Nanobody substitutions against a TACK group flavin reductase domain protein

A glutamate on one of the target's helices stood out at this site, because the starting nanobody hydrogen-bonded to it through both a side chain and its own backbone. The target was an FMN-binding flavin reductase domain protein from the TACK group, and the site spanned a helical stretch, the neighboring strands and nearby loops. All structures and effects described here came from computation, and none was measured in an experiment.

Target sequence, possibly a single domain of the protein: MRKLPISFFHLLSYPKNSILVTSEDREGRANAMAAAWHTPLSVNPPSYGVAISPKRATYKLIVESGRFGINFLPFELLDSLHTCGRTSFNELGEEKIRRAGINPIRGEFGAYILQEAYVSFECSLEDIVKVGDHDLFIGEVRSLYLRGELRGNIIDVERVKPILYMGEDHYVTVDSRSLRRGRILQGIH

Starting nanobody: QVQLQESGGGLVMTGGSLRLSCAVSGRIRGLMIIAWFRQAPGKEREFVSGMLWIVETTYSADSVKDRFTISRDKTKNTVYLQMNSLKPEDTAVYYCAAGRKAGLEYLSILGAYDYWGQGTQVTVSS

Backbone model:
């Protein structure tokens, strides 16, 4: 066992699912930002968190619109997601989305979601918690969309492969043959 | 609870200027919108100027947008309304209000505001 510098902590926490956070400006122009730092926060009320830097265009776009989308893309769209993560809406405007080859549409709540996502949901912005160089955006989930079929109540990883970020522009996905149901270990005796 | 205290009102001549202040205290975390409203005698309370608390994007009513400016001092949690080129029709009680609804669309919506100050009188004389 060896000790590493604390600055490495976030890199060694990967793999994590990488998603696109969708937002809009005052003219209704869509943006998408890659994010690996996100999580469900509550079932009741249904809540989702995303860590967003104030340096990102998405920060102001979400605060101004009061809403955002969460979009899980299949692995074959890795380069689309990566392009969104490496380009800025402040520089490219709508060209960012066109370059990435993704298609925003309005959900029932009025937020943008992506046609290419196998799961999307719309969030209303409920709170922002200051943390450090990223702030936690807390959204209430207002809608939930699925493209395709589930395996029981979970994503069918034989049909859909997630984008898992490793850090330093590296990504992996899953081998569906590794899917297992957990078992409670039997006690000693 | 959020507490709002307005100050800076008074009597001023047409063409003059005033700066209103709103001290914001209490449970400030989670505030999303803050605005100035005004109410003249016998009239409905109307939106004047508002700001998104977090990113400080502003929006003002058309009747005042060239004359009034909303701003904020984060170090004191104080919001200001700089009123220039004042007219007799600006005479009213001015209220500071704050709310927790997120988005620019709520800035001008009276029902989106949960917390209100006591008001400060502005009187513009000929």
């Amino acid at each position: 066992m060896r000790k590493l510098p604390i600055s490495f902590f976030h890199l060694l926490s990967y793999p994590k699912n990488s998603i696109l956070v969708t937002s809009e400006d005052r003219e209704g122009r869509a943006n998408a930002m890659a994010a690996a730092w996100h999580t469900p926060l509550s079932v009741n009320p249904p809540s989702y968190g995303v860590a967003i830097s104030p340096k990102r265009a998405t920060y102001k776009l979400i605060v101004e619109s009061g809403r955002f989308g969460i979009n899980f893309l299949p692995f074959e769209l890795l380069d689309s997601l990566h392009t969104c993560g490496r380009t800025s809406f402040n520089e490219l405007g709508e060209e960012k989305i066109r370059r990435a080859g993704i298609n925003p549409i309005r959900g029932e709540f009025g937020a943008y979601i992506l046609q290419e996502a196998y799961v999307s949901f719309e969030c209303s912005l409920e709170d922002i918690v200051k943390v450090g160089d990223h702030d936690l955006f807390i959204g209430e989930v207002r809608s939930l969309y699925l493209r395709g079929e589930l395996r029981g109540n979970i994503i069918d990883v034989e049909r859909v492969k997630p984008i898992l970020y490793m850090g330093e522009d590296h990504y992996v996905t899953v081998d569906s043959r590794s899917l297992r149901r957990g078992r409670i270990l039997q006690g000693i005796h | 609870q959020v507490q709002l205290q307005e100050s800076g009102g008074g009597l001023v001549m047409t063409g003059g200027s005033l700066r209103l202040s709103c001290a914001v205290s209490g449970r400030i975390r989670g505030l999303m919108i803050i605005a100035w409203f005004r109410q003249a005698p016998g009239k409905e309370r109307e939106f004047v100027s508002g700001m998104l608390w977090i990113v400080e994007t502003t929006y003002s009513a058309d009747s005042v947008k060239d004359r009034f400016t909303i701003s904020r001092d984060k170090t004191k949690n104080t919001v200001y309304l700089q009123m220039n080129s004042l007219k007799p029709e600006d005479t009213a009680v001015y209220y500071c209000a704050a709310g927790r609804k997120a988005g620019l669309e709520y800035l001008s919506i009276l029902g989106a505001y949960d917390y209100w100050g006591q008001g400060t009188q502005v009187t513009v004389s000929s």

Numbering runs sequentially along each chain and follows no antibody scheme. The glutamate was the target's Glu64, which bonded to the nanobody's Thr57 in CDR2 and to the backbone of Leu104 in CDR3. The rest of the CDR2 contact lay mainly along the same helix, at the target's Tyr59, Lys60 and Val63, while Met32 in CDR1 rested on the target's strand at Leu125 and Asp127. Each mutant was built from the best design so far and compared with it, and every substitution was in the nanobody.

The first mutant changed glycine 30 to leucine in CDR1, where the glycine only grazed the target's Asp127. Predicted affinity was essentially unchanged, and the starting design was kept. The leucine made no more of Asp127 than the glycine had, and the nanobody's Ile54 lost contact with the target's Val63. The added bulk apparently found nothing useful to cover.

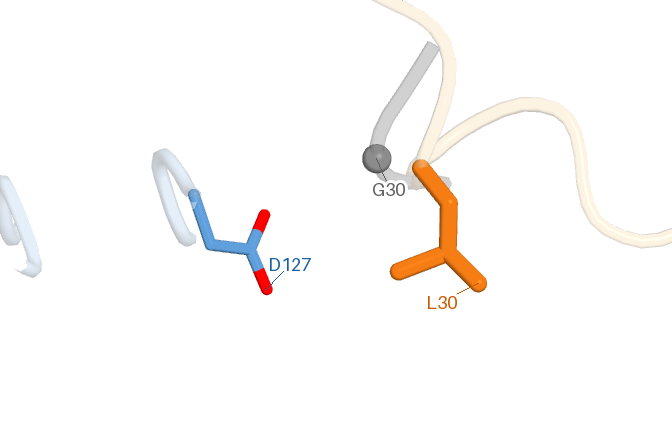
Glycine 30 to leucine beside the target's Asp127, with the old side chain in gray, the new one in orange and target residues in blue. Here and below, any dashes link polar atoms that lie close in one sampled model; the description keeps to bonds found in a majority of the models.

In CDR3, glycine 103 to histidine was combined with leucine 104 to lysine. The glycine lay lightly against the target from Val63 to Gly66, and the leucine, besides its backbone bond, pressed on the target's Arg26 and Glu64. This mutant underperformed badly in silico. It could not be placed reliably on the target, so its contacts were unknown. Histidine may have crowded a close approach, and lysine may have been repelled by Arg26, but the two effects could not be separated.

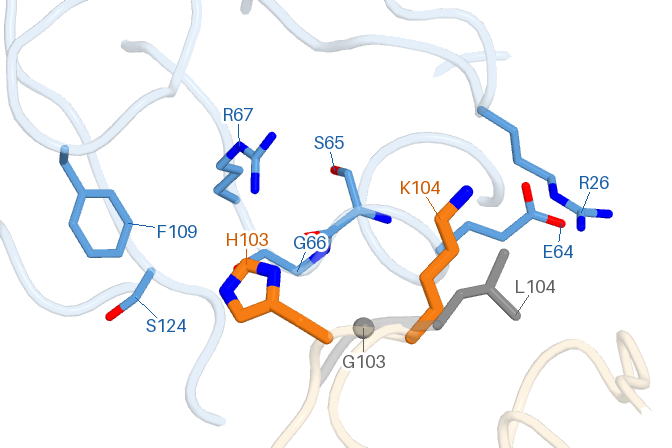
Glycine 103 to histidine and leucine 104 to lysine, overlaid on the earlier design's pose near the target's Arg26 and Glu64 through Arg67.

Another mutant changed alanine 102 to leucine, at a CDR3 position that rested against the target's Leu125. The substitution was predicted to destabilize the complex severely, and no dependable binding geometry emerged. A larger hydrophobic group can improve a contact when there is space to fill, but here the alanine's methyl group probably took up most of the room available.

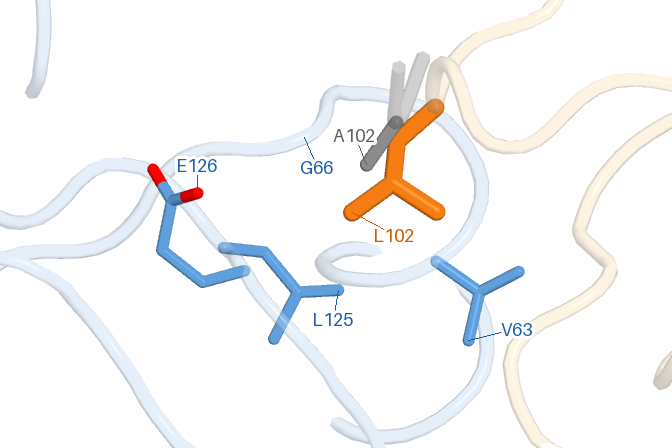
Alanine 102 to leucine among the target's Val63, Gly66, Leu125 and Glu126.

Isoleucine 28 to lysine altered a CDR1 residue that had no persistent contact with the target. Predicted affinity rose, and this mutant became the best design so far. The lysine made no lasting contact either, so direct interactions did not explain the gain. In this design the nanobody's Arg29 formed a salt bridge with the target's Asp127, and the Gly30 backbone hydrogen-bonded to the same residue. Lysine may have helped indirectly, through the shape of the loop or by adding positive charge toward an acidic strand.

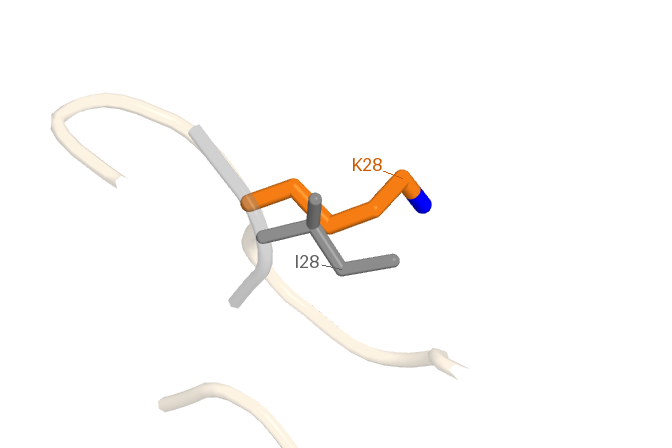
Isoleucine 28 to lysine, with no target residue near enough to be drawn.

With Lys28 carried forward, arginine 29 to histidine and glycine 30 to alanine changed both of those partners of the target's Asp127. The pair was disfavored by the calculation. Histidine only brushed the target's Asp127 and Ile128, alanine only brushed Asp127, and the nanobody's Ile54 came away from the target's Val63. Histidine is shorter than arginine and usually uncharged, making it a poor replacement in a salt bridge. The backbone bond disappeared too, however, and either loss could have mattered.

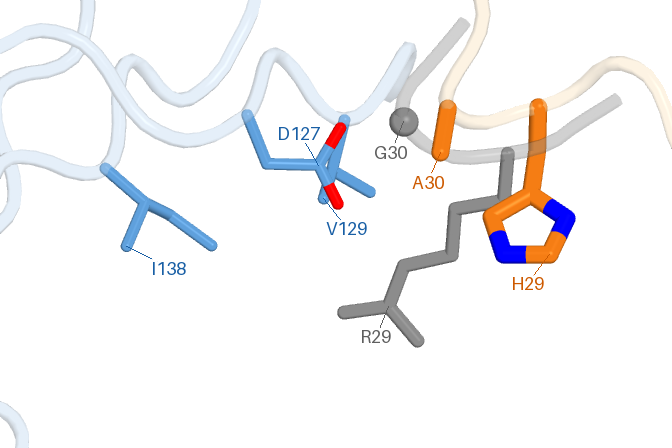
Arginine 29 to histidine and glycine 30 to alanine near the target's Asp127, Val129 and Ile138.

Glycine 30 to leucine was then paired with threonine 57 to isoleucine. The glycine held its backbone bond to the target's Asp127, and the threonine both hydrogen-bonded to and lay against the target's Glu64. This mutant was expected to be a much weaker binder, and its position on the target was uncertain. Isoleucine has no hydroxyl to offer a carboxylate, which suggested one cause. Leucine 30 could not be cleared, though, since its neutral result had come before the glycine's bond to Asp127 was present.

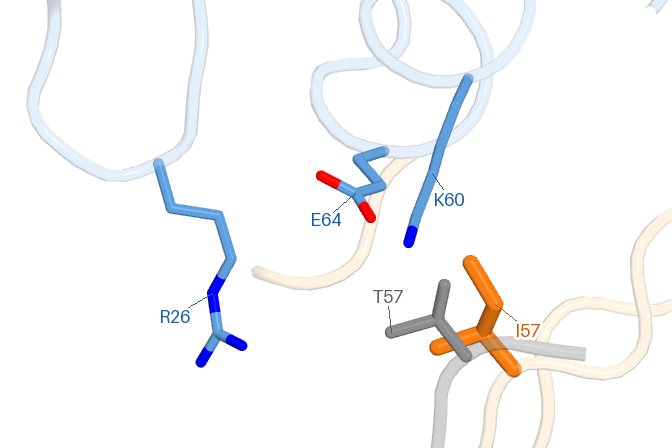
Threonine 57 to isoleucine beside the target's Arg26, Lys60 and Glu64.

Leucine 52 to phenylalanine in CDR2 came together with leucine 104 to phenylalanine in CDR3. Leu52 had covered the target's Val63 and Glu64, and Leu104 had lain against the target's Arg26 and Glu64. The mutant outperformed the best design so far in silico and replaced it. Phe52 kept the same partners, while Phe104 kept Arg26 and the backbone bond to Glu64 but no longer packed against that glutamate. The nanobody's Glu105 gained a salt bridge with the target's Arg67, and its Val55 left the target's Lys60. Flat rings plausibly covered the helix and the arginine better than leucines did, although neither substitution could be credited alone.

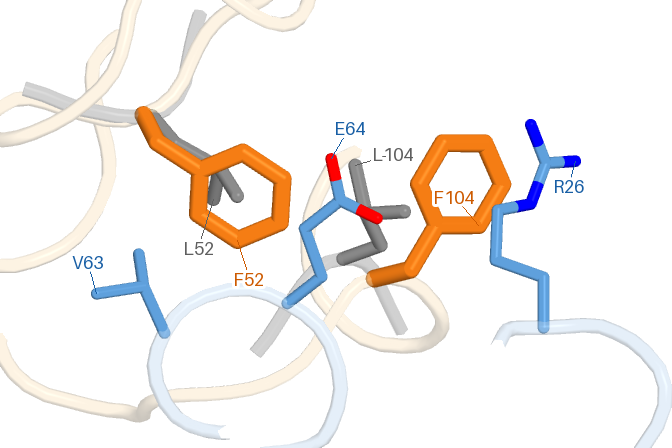
Leucine 52 to phenylalanine and leucine 104 to phenylalanine against the target's Arg26, Val63 and Glu64.

On the design carrying Lys28, Phe52 and Phe104, a mutant combined glycine 103 to arginine with phenylalanine 104 to leucine. The glycine had skimmed the target from Val63 to Gly66, and the phenylalanine had rested on the target's Arg26. Predicted affinity fell sharply. Arg103 touched the target's Ser65 but sat close to the like charge of its Arg67, while Leu104 retained the Arg26 contact and the backbone bond to Glu64. The Glu105 salt bridge was lost, as was the contact of Ala102 with the target's Leu125. Charge repulsion and a displaced CDR3 were likely contributors, though removing the ring may have added to the cost.

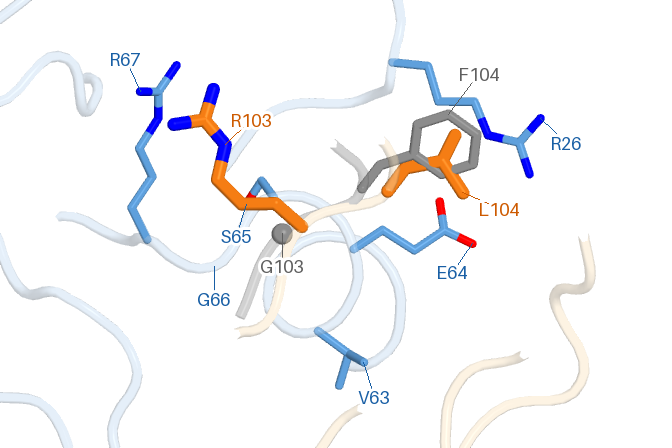
Glycine 103 to arginine and phenylalanine 104 to leucine near the target's Arg26 and Val63 through Arg67.

Glycine 30 to tyrosine placed a ring where the backbone had been bonding to the target's Asp127. The calculation disfavored it. Tyrosine leaned on Asp127, but the hydrogen bond was gone, and Ile54 lost the target's Val63. New contacts appeared from the nanobody's Val55 to the target's Lys60, from its own Tyr59 to the target's Arg26, and from Phe104 to the target's Glu64. These apparently did not make up for the lost bond, which may have depended on the close approach that glycine allows.

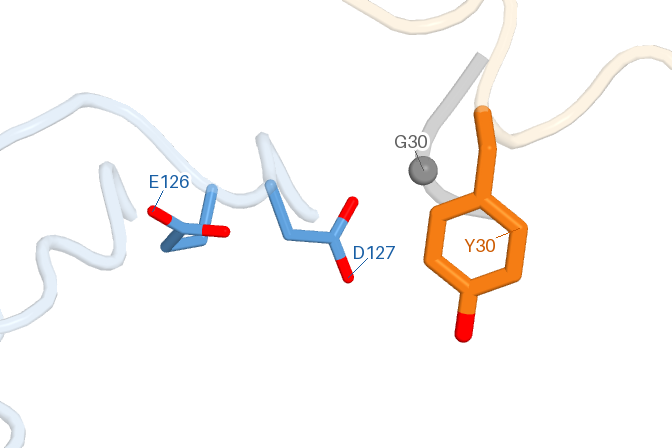
Glycine 30 to tyrosine beside the target's Glu126 and Asp127.

Phenylalanine 52 to arginine replaced the ring that covered the target's Val63 and Glu64. A much weaker binder was expected from this change, and the mutant had no trustworthy placement on the target. Although arginine could in principle pair with Glu64, the position probably needed a nonpolar surface against Val63, where burying a charge would be costly.

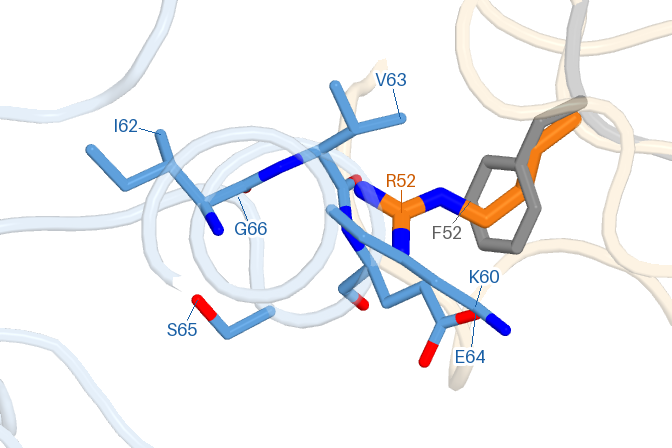
Phenylalanine 52 to arginine, overlaid on the earlier design's pose by the target's Lys60 and Ile62 through Gly66.

Glutamate 105 to serine changed the CDR3 residue that formed the salt bridge with the target's Arg67. This was predicted to destabilize the complex greatly. Serine made no lasting contact, and the losses extended to other loops: Arg29 and Gly30 both released the target's Asp127, and Ile54 left the target's Val63. Such distant changes suggested that the whole nanobody had shifted, so the penalty could not be assigned to the missing Arg67 bridge alone.

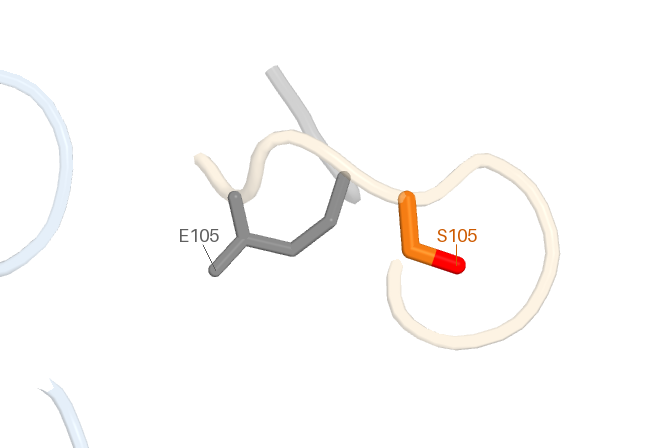
Glutamate 105 to serine, with the earlier nanobody overlaid on the new pose and no target residue near enough to be drawn.

Glycine 30 to asparagine accompanied phenylalanine 52 to glutamine, affecting the backbone bond to the target's Asp127 and the ring over its Val63 and Glu64. The mutant underperformed by a wide margin in silico. Asn30 touched Asp127 without the bond, and Met32 lost the target's Leu125. Gln52 hydrogen-bonded to the backbone of Val63 and Glu64 but packed only against the glutamate. New polar bonds seemed a poor exchange for nonpolar cover of Val63, though the change at position 30 may have been responsible as well.

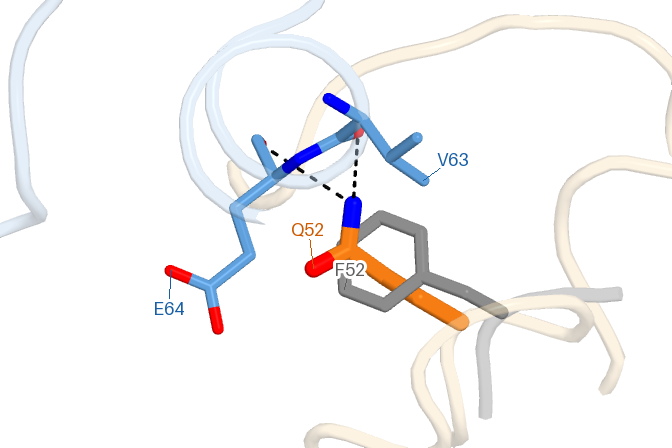
Phenylalanine 52 to glutamine next to the target's Val63 and Glu64.

Isoleucine 54 to phenylalanine changed a CDR2 residue that lay between helix and strand, against the target's Tyr59, Val63 and Ile128. The calculation favored this mutant, and it became the best design so far. The ring gave up Tyr59 and Val63, kept Ile128 and reached the target's Lys130, while the nanobody's Val55 regained the target's Lys60. Phenylalanine probably suited the strand's nonpolar surface, including the hydrocarbon part of the lysine. The Glu105 bridge to the target's Arg67 disappeared, showing that a predicted gain was possible without it.

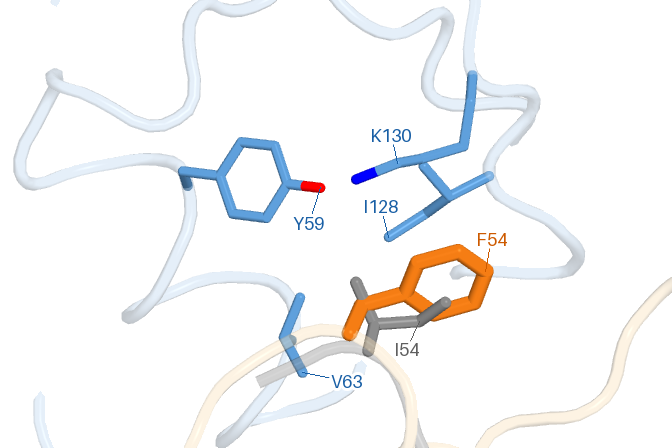
Isoleucine 54 to phenylalanine among the target's Tyr59, Val63, Ile128 and Lys130.

With Phe54 carried forward, phenylalanine 54 to tryptophan was combined with glycine 103 to proline. The ring had rested on the target's Ile128 and Lys130, and the glycine had lightly met the target from Val63 to Gly66. Predicted affinity fell. Tryptophan kept both partners and added Val63, and proline pressed on the target's Ser65, but Met32 lost the target's Glu126 and Ala102 lost its Leu125. The latter contact had also vanished with Arg103, hinting that a side chain at position 103 pushed CDR3 out of place. An oversized tryptophan remained another possible cause.

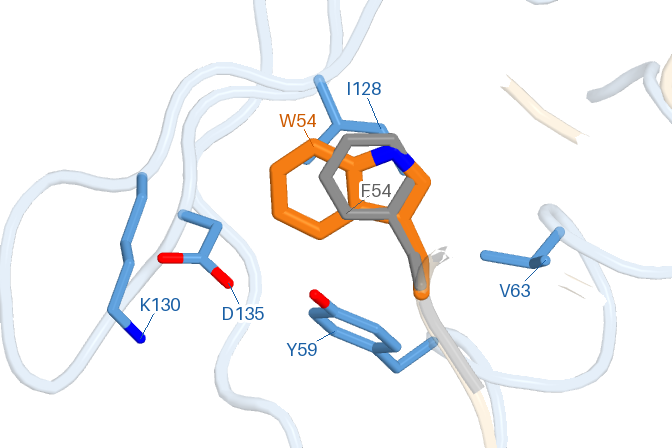
Phenylalanine 54 to tryptophan near the target's Tyr59, Val63, Ile128, Lys130 and Asp135.

Phenylalanine 54 to valine and threonine 57 to serine shortened the residue on the target's Ile128 and Lys130 and the residue bonded to its Glu64. This mutant was expected to be a weaker binder. Valine took up the contacts isoleucine had made, with the target's Tyr59, Val63 and Ile128, and did not reach Lys130. Serine kept the hydrogen bond to Glu64 but not the packing. Met32 also lost the target's Glu126, and Val55 its Lys60. Reduced surface coverage was the likely cost, in unknown proportion between the two substitutions.

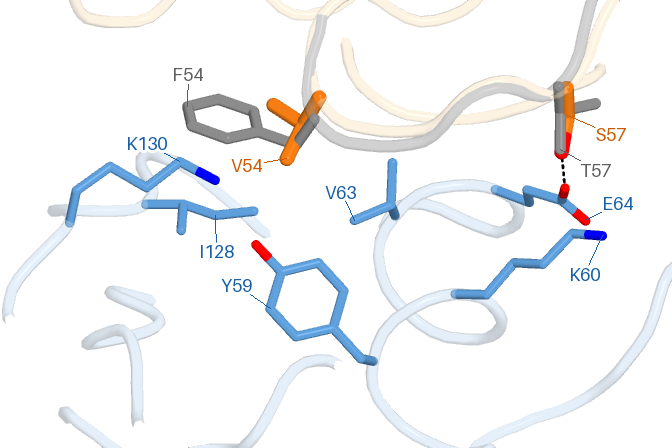
Phenylalanine 54 to valine and threonine 57 to serine near the target's Tyr59, Lys60, Val63, Glu64, Ile128 and Lys130.

The best design overall carried isoleucine 28 to lysine, leucine 52 to phenylalanine, isoleucine 54 to phenylalanine and leucine 104 to phenylalanine. Its predicted affinity was far higher than that of the starting nanobody, and its interface was modelled with confidence.

Final nanobody: QVQLQESGGGLVMTGGSLRLSCAVSGRKRGLMIIAWFRQAPGKEREFVSGMFWFVETTYSADSVKDRFTISRDKTKNTVYLQMNSLKPEDTAVYYCAAGRKAGFEYLSILGAYDYWGQGTQVTVSS

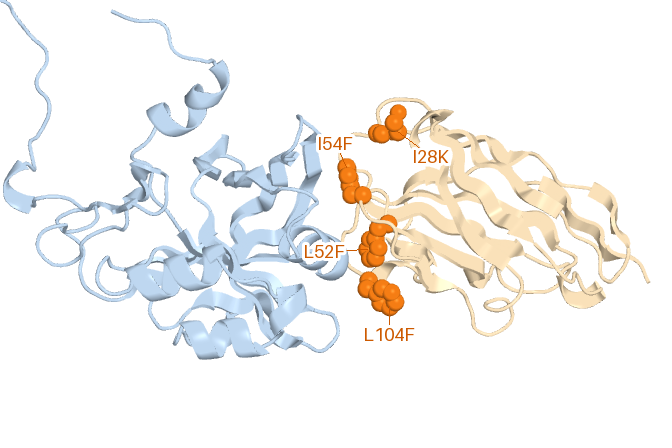
The whole final complex, with the target in pale blue, the nanobody in pale orange and the side chains that differ from the start as orange spheres.

The predictions favored a nanobody that held the target's Glu64 and Asp127 with polar bonds and covered the surrounding surface with nonpolar side chains. Glu64 was served by the hydroxyl of Thr57 and the backbone at position 104, and Asp127 by the charge of Arg29 and the backbone of Gly30. Phenylalanine was favored at position 54, over the target's Ile128 and Lys130, and as a pair at positions 52 and 104, over its Val63 and Arg26. The nanobody's Met32 on the strand and Val55 on the helix completed the cover, though neither was varied. Lys28 was preferred to isoleucine and Glu105 to serine, for reasons that direct contacts did not fully explain.

The calculations argued against leucine in place of Ala102, a charged or polar residue at position 52, and positive charge in CDR3 near the target's Arg26 and Arg67. They also favored keeping glycine at positions 30 and 103, since no mutant that replaced either one improved predicted binding. The evidence on Gly103, Arg29, Thr57, glutamine at position 52 and positive charge in CDR3 came only from paired substitutions and was correspondingly less certain.